# Reading a nanobody interface, one swap at a time

The target is the probable nicotinate-nucleotide adenylyltransferase of *Bacillus cereus*, an enzyme from the pathway that makes NAD.

Target sequence: MRKIGIIGGTFDPPHYGHLLIANEVYHALNLEEVWFLPNQIPPHKQGRNITSVESRLQMLELATEAEEHFSICLEELSRKGPSYTYDTMLQLTKKYPDVQFHFIIGGDMVEYLPKWYNIEALLDLVTFVGVARPGYTLHTPYPITTVEIPEFAVSSSLLRERYKEKKTCKYLLPEKVQVYIERNGLYES

The site combines several kinds of surface. Strand residues I7, I104 and I105 are greasy, while M109, Y112 and W116 add a sulfur-containing side chain and two aromatic rings. Histidines H15, H18 and H44 offer polar contacts, and K115 brings positive charge.

The binder is a nanobody, a single antibody domain that reaches its target mostly through three loops, CDR1, CDR2 and CDR3. Residues are numbered sequentially along each chain.

Starting nanobody: EVQLVESGGGVVQPGGSLRLSCAASGSIFSIGDMAWYRQAPGKQRELVALIKPSGSIESADSVKGRFTISRVNAKDTVYLQMNSLRPEDTALYYCYMYVYIELRDLHYWGQGTLVTVSS

Predicted starting complex, target first:
Amino acid sequence: MRKIGIIGGTFDPPHYGHLLIANEVYHALNLEEVWFLPNQIPPHKQGRNITSVESRLQMLELATEAEEHFSICLEELSRKGPSYTYDTMLQLTKKYPDVQFHFIIGGDMVEYLPKWYNIEALLDLVTFVGVARPGYTLHTPYPITTVEIPEFAVSSSLLRERYKEKKTCKYLLPEKVQVYIERNGLYES
Amino acid sequence: EVQLVESGGGVVQPGGSLRLSCAASGSIFSIGDMAWYRQAPGKQRELVALIKPSGSIESADSVKGRFTISRVNAKDTVYLQMNSLRPEDTALYYCYMYVYIELRDLHYWGQGTLVTVSS
Repeated sequence: MRKIGIIGGTFDPPHYGHLLIANEVYHALNLEEVWFLPNQIPPHKQGRNITSVESRLQMLELATEAEEHFSICLEELSRKGPSYTYDTMLQLTKKYPDVQFHFIIGGDMVEYLPKWYNIEALLDLVTFVGVARPGYTLHTPYPITTVEIPEFAVSSSLLRERYKEKKTCKYLLPEKVQVYIERNGLYES
Repeated sequence: EVQLVESGGGVVQPGGSLRLSCAASGSIFSIGDMAWYRQAPGKQRELVALIKPSGSIESADSVKGRFTISRVNAKDTVYLQMNSLRPEDTALYYCYMYVYIELRDLHYWGQGTLVTVSS
């Protein structure tokens, strides 16, 4: 079985927190690859000053292009509207029957696993990987793999606020992504 | 898993009122954005009203002053009070919940409840 990690998100923008998690899990679990899975924009956020799917995808390509073991999975972008993770993973397991998927989630999401759509069936499709700060224990009734990562308290919303306030984002996300943001005037309002 | 169940739809005369309810399962309701959408036959689904965990409200211009969204976290329930109903309010009304977390967001739709404003 090929072992492949999945990291989902809006990636608006992608940043070193995403790359750190992907790389740490890749090494800790001896994965073949990590696939970045960008989601669709939620319905209630459409029509605001939100980043287009095209821009998010371009930034993600720039963020990951230097790493041969990182790939972009377009499964959720190929559908209209938001996806339930169960539906996505059902399709991916059908397309790639030789793959054991490791679905990577933030530690703060682990407590909400019982609320996920069709969670019991989803547990048969993937191995969940919860990322934790050093010294923290993730609590869940479900069998998950825990990976400790170095703490990196950067979020996409922090970065969007910094760009709005014209503060530096140097060293928080890849330079090529920074150049793309600036050239396209993203996050300025 | 989270389930959203709408109720309160029905047939009403123009100028009448209805109250829609949407019950959610579980404690995740208190941190979610809650909304009502509607879809008339042959039309696109449109936002009617939204209420954040903070109590902040947004409403479509077409329903301002007539419809009021509210939530009661202790009951895991969101409501839509619809007053002064018009034939153009006839639609299937959907409950929507959204929870944002950096590495994954969660979204849930109800099955919808039909509102008919008969002439």

Nothing here was measured in a lab: the structures are computed, and each better-or-worse call rests on how a structure prediction model scores the interface. Each variant is compared with the baseline, meaning the best design so far.

## 1. S27→Y

Q: In CDR1, what happens when the small S27 becomes a tyrosine?

A: The variant scores below the baseline, which stays as it was. S27 only grazes the target's K115, and Y27 has no placement the model is sure of. A likely reason is bulk: a large ring has to fit where a small side chain sat.

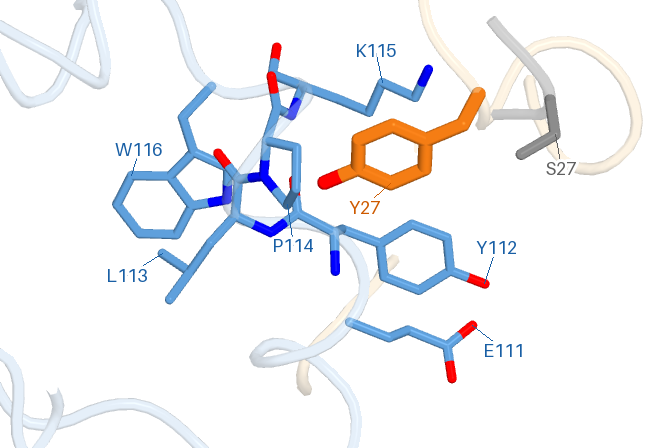
The S27→Y swap laid onto the earlier design's pose, with the old side chain gray, the new one orange and target residues, including Y112 and K115, blue. In every panel, a dashed line is a polar contact in that particular model; only those that persist from model to model count as bonds in the text.

## 2. S30→G + I101→F + R104→V + Y108→E

Q: What do one CDR1 swap and three CDR3 swaps do together?

A: Computed binding goes up, and all four swaps join the baseline. R104 gives up a salt bridge with the target's E76 and a hydrogen bond to T85, while V104 keeps only the contact with W116. F101 touches the same D108, M109 and Y112 as I101 did. Y108 bonded to the backbone of K115; E108 bonds to Y84 instead. S30 touches nothing steadily, before or after. Perhaps nonpolar V104 suits W116 better than a charged arginine, but no single swap can claim the gain.

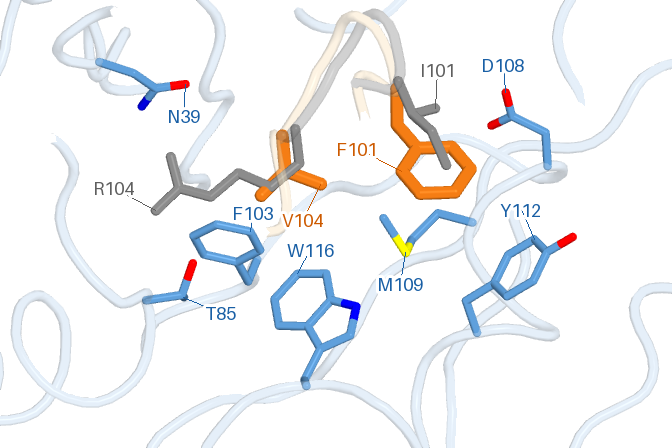
The R104→V and I101→F swaps near target residues D108, M109, Y112 and W116.

## 3. F29→L

Q: Does CDR1 tolerate a leucine in place of F29?

A: This variant is expected to be a weaker binder, so F29 stays. The contacts don't explain why: F29 has no steady target contact, and L29 isn't confidently placed.

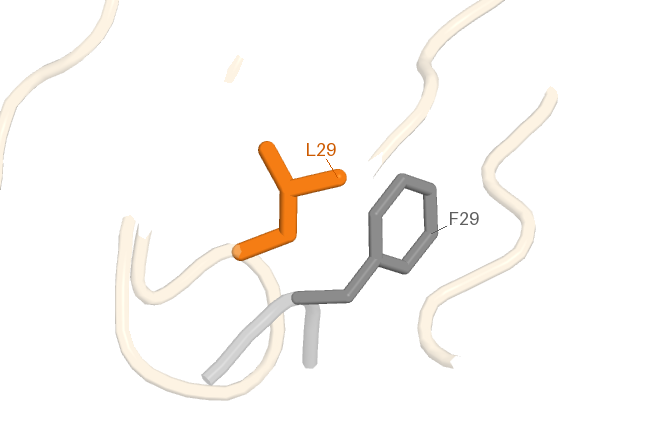
The F29→L swap, with no target residue close enough to be drawn.

## 4. S27→W + D33→T + Y98→F + V104→I

Q: What if two CDR1 residues and two CDR3 residues change at once?

A: The swaps are predicted to destabilize the complex strongly, and none is kept. In the baseline, Y98 lies against P42 and H44, V104 meets W116, and S27 and D33 make only glancing contact. The new side chains can't be placed with confidence. W27 may again be too bulky for its spot, though the loss belongs to the group.

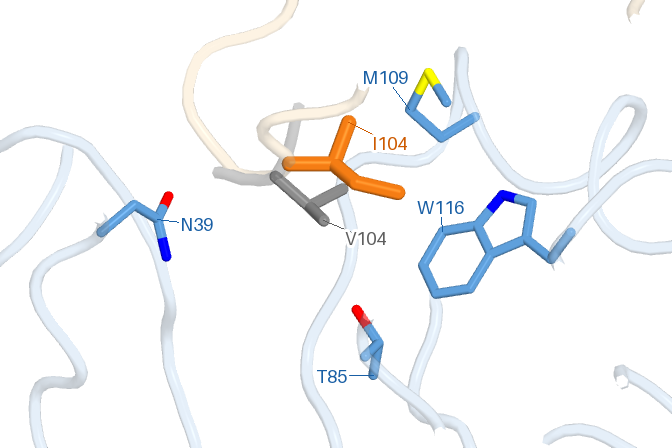
The V104→I swap near target residues T85, M109 and W116.

## 5. D33→T + Y96→G + L103→Y + E108→M

Q: How does the interface respond to one swap in CDR1 and three in CDR3?

A: It scores below the baseline, which is unchanged. Y96 rests on the target's H44, L103 sits against I7 and I105, and E108 hydrogen-bonds with Y84; D33 just brushes H44. The variant's own contacts are too uncertain to read. Y96→G removes a whole aromatic side chain, which probably costs contact with H44, but the four effects can't be separated.

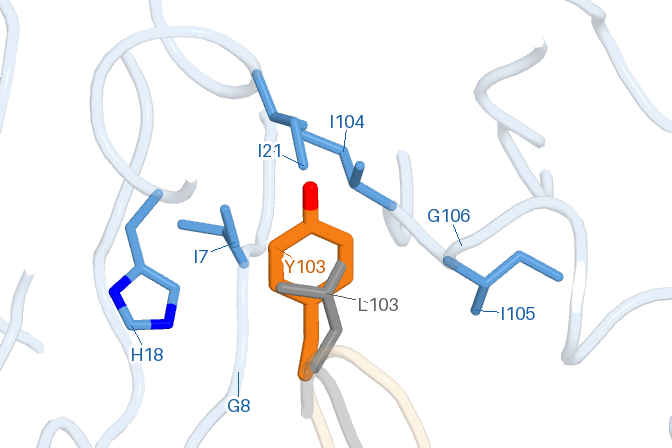
The L103→Y swap laid onto the earlier design's pose, near target residues I7, I104 and I105.

## 6. G26→V + Y100→T + F101→V + H107→R

Q: Can CDR1 take a valine at 26 while CDR3 changes at three positions?

A: Computed binding goes down by a wide margin, and the baseline holds. F101 covers D108, M109 and Y112, while H107 touches P82, S83 and Y84 and its side chain bonds to the backbone of S83. G26 and Y100 contribute little. With no reliable placement for the new residues, the best inference is that V101 is too small to replace the phenylalanine ring.

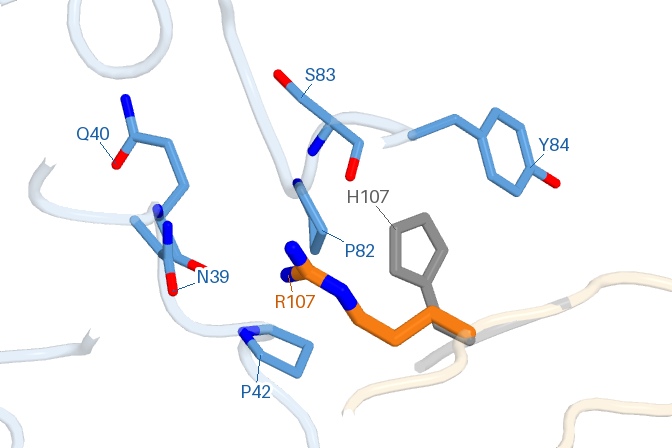
The H107→R swap laid onto the earlier design's pose, near target residues P82, S83 and Y84.

## 7. E102→W

Q: What does a tryptophan do in place of E102, in CDR3?

A: On its own, this swap is expected to reduce affinity greatly, so E102 remains. E102 hydrogen-bonds with the target's H15, H18 and S156, and also touches S155. W102 has no trustworthy placement. Tryptophan is large and uncharged, so it probably can't stand in for an acid among these polar partners.

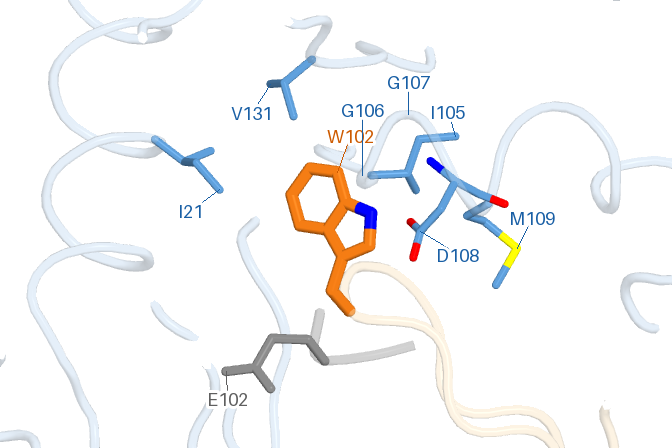
The E102→W swap laid onto the earlier design's pose, near target residues I105, G106 and M109.

## 8. E58→S + E102→D + H107→R

Q: Is aspartate a fair substitute for E102 when E58 in CDR2 and H107 in CDR3 also change?

A: The trio scores far below the baseline and is dropped. Aspartate keeps the negative charge, but it is shorter and may not reach H15, H18 and S156 as glutamate does. H107's contacts with P82, S83 and Y84 are also put at risk, while E58 has no steady contact to lose. The new contacts are unclear, and the blame is shared.

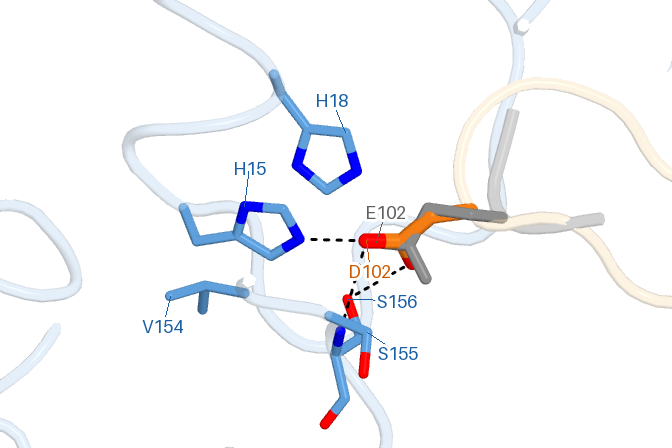
The E102→D swap near target residues H15, H18, S155 and S156.

## 9. G26→Y + F101→R + E102→H + L106→Y

Q: What comes of a CDR1 tyrosine combined with three new CDR3 side chains?

A: A much weaker binder is expected, and the baseline stands. F101 and L106 make greasy contacts around M109, with Y112 and W116 on either side, while E102 bonds to H15, H18 and S156. The model can't settle the replacements. One likely problem is H102, which swaps an acid for another histidine beside two of the target's own.

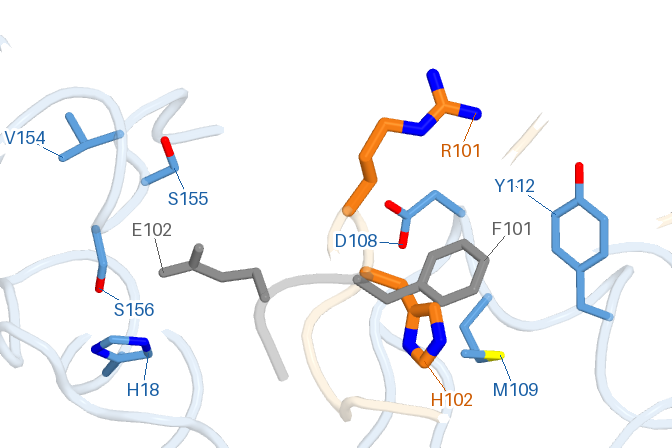
The E102→H and F101→R swaps laid onto the earlier design's pose, near target residues H18, D108, Y112 and S156.

## 10. D105→S

Q: In CDR3, what changes when D105 becomes a serine?

A: This single swap is predicted to stabilize the complex, and S105 enters the baseline. The contacts don't explain it. D105 only skims T10 and N39, S105 only skims N39, and L103 even loses a backbone hydrogen bond with G9.

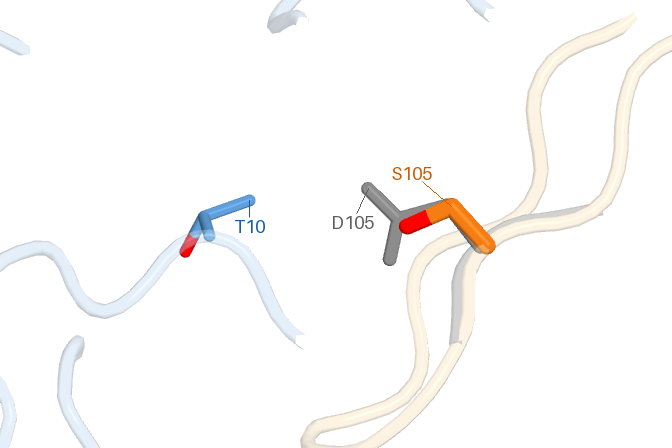
The D105→S swap near target residue T10.

## 11. F29→L + V99→L + Y100→P

Q: F29→L returns, now with two CDR3 swaps; how does the trio do?

A: It scores above the baseline, and all three are carried forward. L99 now reaches the target's Y112, which V99 did not, perhaps because leucine is larger. L29 and P100 have no steady contact. Nearby, L103 gains I104, and V104 gains G8 and F103 but loses M109. F29→L scored lower alone on an earlier baseline, so its part here is unclear.

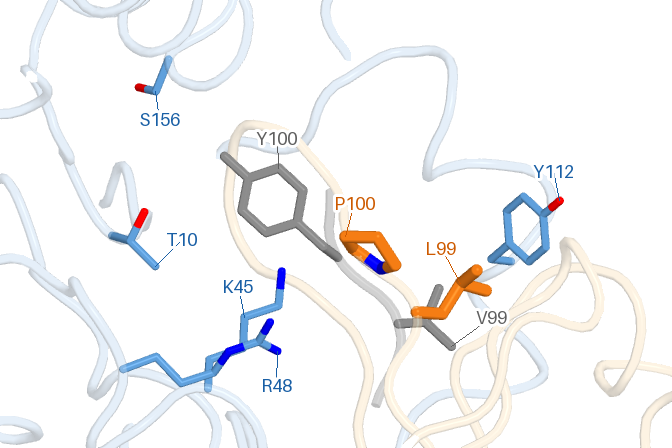
The Y100→P and V99→L swaps near target residues T10, Y112 and S156.

## 12. E108→Y

Q: What if position 108 in CDR3 goes back to the starting tyrosine?

A: Computed binding goes down, so E108 stays. The swap trades E108's hydrogen bond with Y84 for one from Y108's side chain to the backbone of K115. L99 also loses Y112, though Y37 gains a hydrogen bond with H44. The likely reading is that the polar contact with Y84 is worth more here.

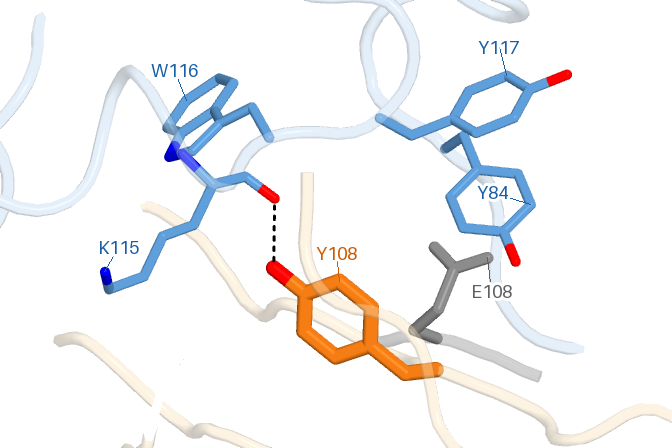
The E108→Y swap near target residues Y84, K115 and W116.

## 13. Y98→F + E102→Q + L103→F + H107→D

Q: Can four CDR3 residues change to side chains of broadly similar size?

A: The variant is predicted to destabilize the complex badly, and nothing is kept. At stake are Y98's contacts with P42, H44 and K45, L103's with three isoleucines, H107's with the stretch from P82 to Y84, and E102's hydrogen bonds. No new contact is clear. Q102 is close to glutamate in size but lacks its charge, which may matter beside H15 and H18.

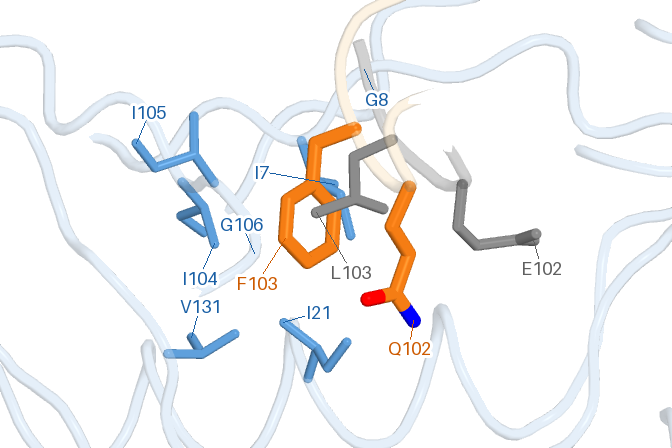
The L103→F and E102→Q swaps near target residues I7, I104 and I105.

## 14. D33→Q + L99→F + L106→Y

Q: How do a longer CDR1 side chain and two CDR3 aromatics fare?

A: They score far below the baseline, which is left alone. D33 now hydrogen-bonds with H44, L99 touches Y112, and L106 sits against M109 and W116. The replacements have no dependable placement. Y106 is bulkier and more polar than leucine, a probable handicap in that greasy spot, but the swaps weren't tested apart.

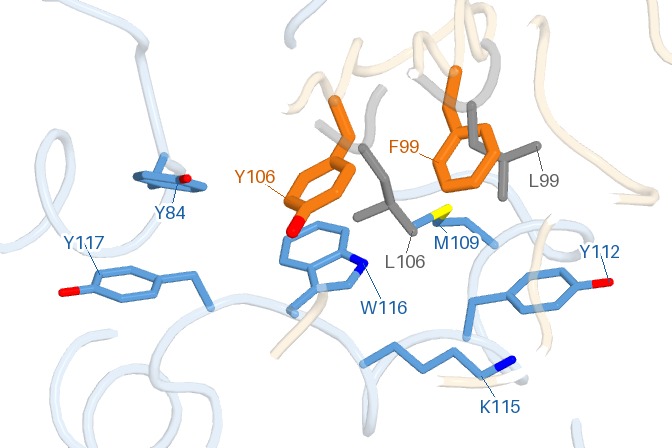
The L106→Y and L99→F swaps near target residues M109, Y112 and W116.

## 15. G26→R

Q: What does an arginine do at G26, in CDR1?

A: Alone, it is expected to reduce affinity, and G26 is retained. The backbone of G26 hydrogen-bonds to K115; R26 lies against K115 without that bond. Putting two positive charges side by side is a likely cost.

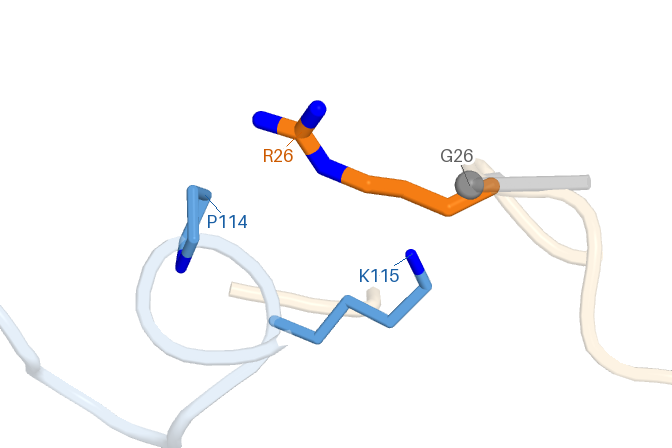
The G26→R swap near target residues P114 and K115.

## 16. G26→K + E102→M + L103→F + V104→I

Q: What happens when a CDR1 lysine joins three nonpolar CDR3 side chains?

A: The complex scores far below the baseline, and all four swaps are discarded. They disturb G26's backbone bond to K115, E102's polar network, L103's isoleucine contacts and V104's place by G8, F103 and W116. The new arrangement can't be read. M102 has no charge to offer H15 and H18, a plausible part of the loss.

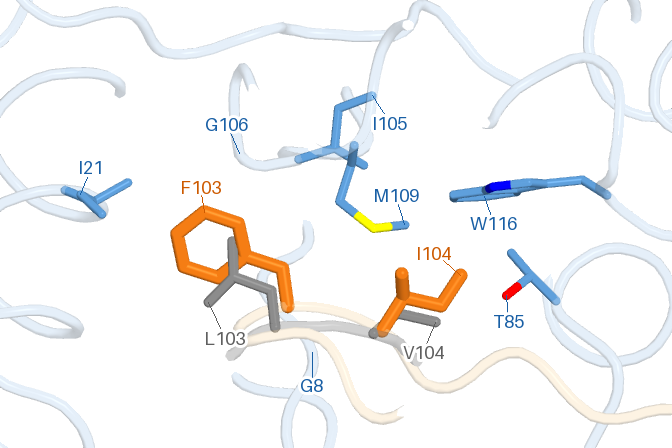
The L103→F and V104→I swaps near target residues G8, I105, M109 and W116.

## The final design

The best design is the baseline reached with F29→L + V99→L + Y100→P, which also carries S30→G, I101→F, R104→V, Y108→E and D105→S. It scores far above the starting nanobody, though its predicted interface is only moderately confident.

Final nanobody: EVQLVESGGGVVQPGGSLRLSCAASGSILGIGDMAWYRQAPGKQRELVALIKPSGSIESADSVKGRFTISRVNAKDTVYLQMNSLRPEDTALYYCYMYLPFELVSLHEWGQGTLVTVSS

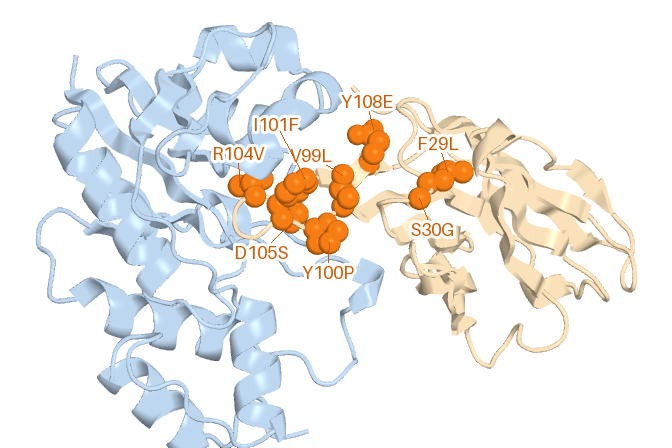
The whole final complex, with the target pale blue, the binder pale orange and the side chains that differ from the start shown as orange spheres.

## What this target wants from a binder

The predictions favor a CDR3 that carries most of the interface. Glutamate at 102 is the clearest need: it faces H15, H18 and S156, and every replacement scores far lower, although only tryptophan was tried alone. Glutamate at 108, bonded to Y84, beats tyrosine in a direct test.

Around these acids, the site seems to want greasy side chains that fit: phenylalanine at 101 by D108, M109 and Y112, leucine at 103 by the isoleucines, valine at 104 by W116, and leucine at 106 by M109 and W116. Larger or more polar replacements there all lose, but always in groups, so that advice is tentative. The same caution covers keeping H107 beside S83 and Y98 beside H44.

Serine is favored over aspartate at 105, for reasons the contacts don't show. Near K115, CDR1 is best kept small: tyrosine at 27 and arginine at 26 each lose alone. What to avoid, then, is bulk or positive charge beside K115, and anything but glutamate at 102.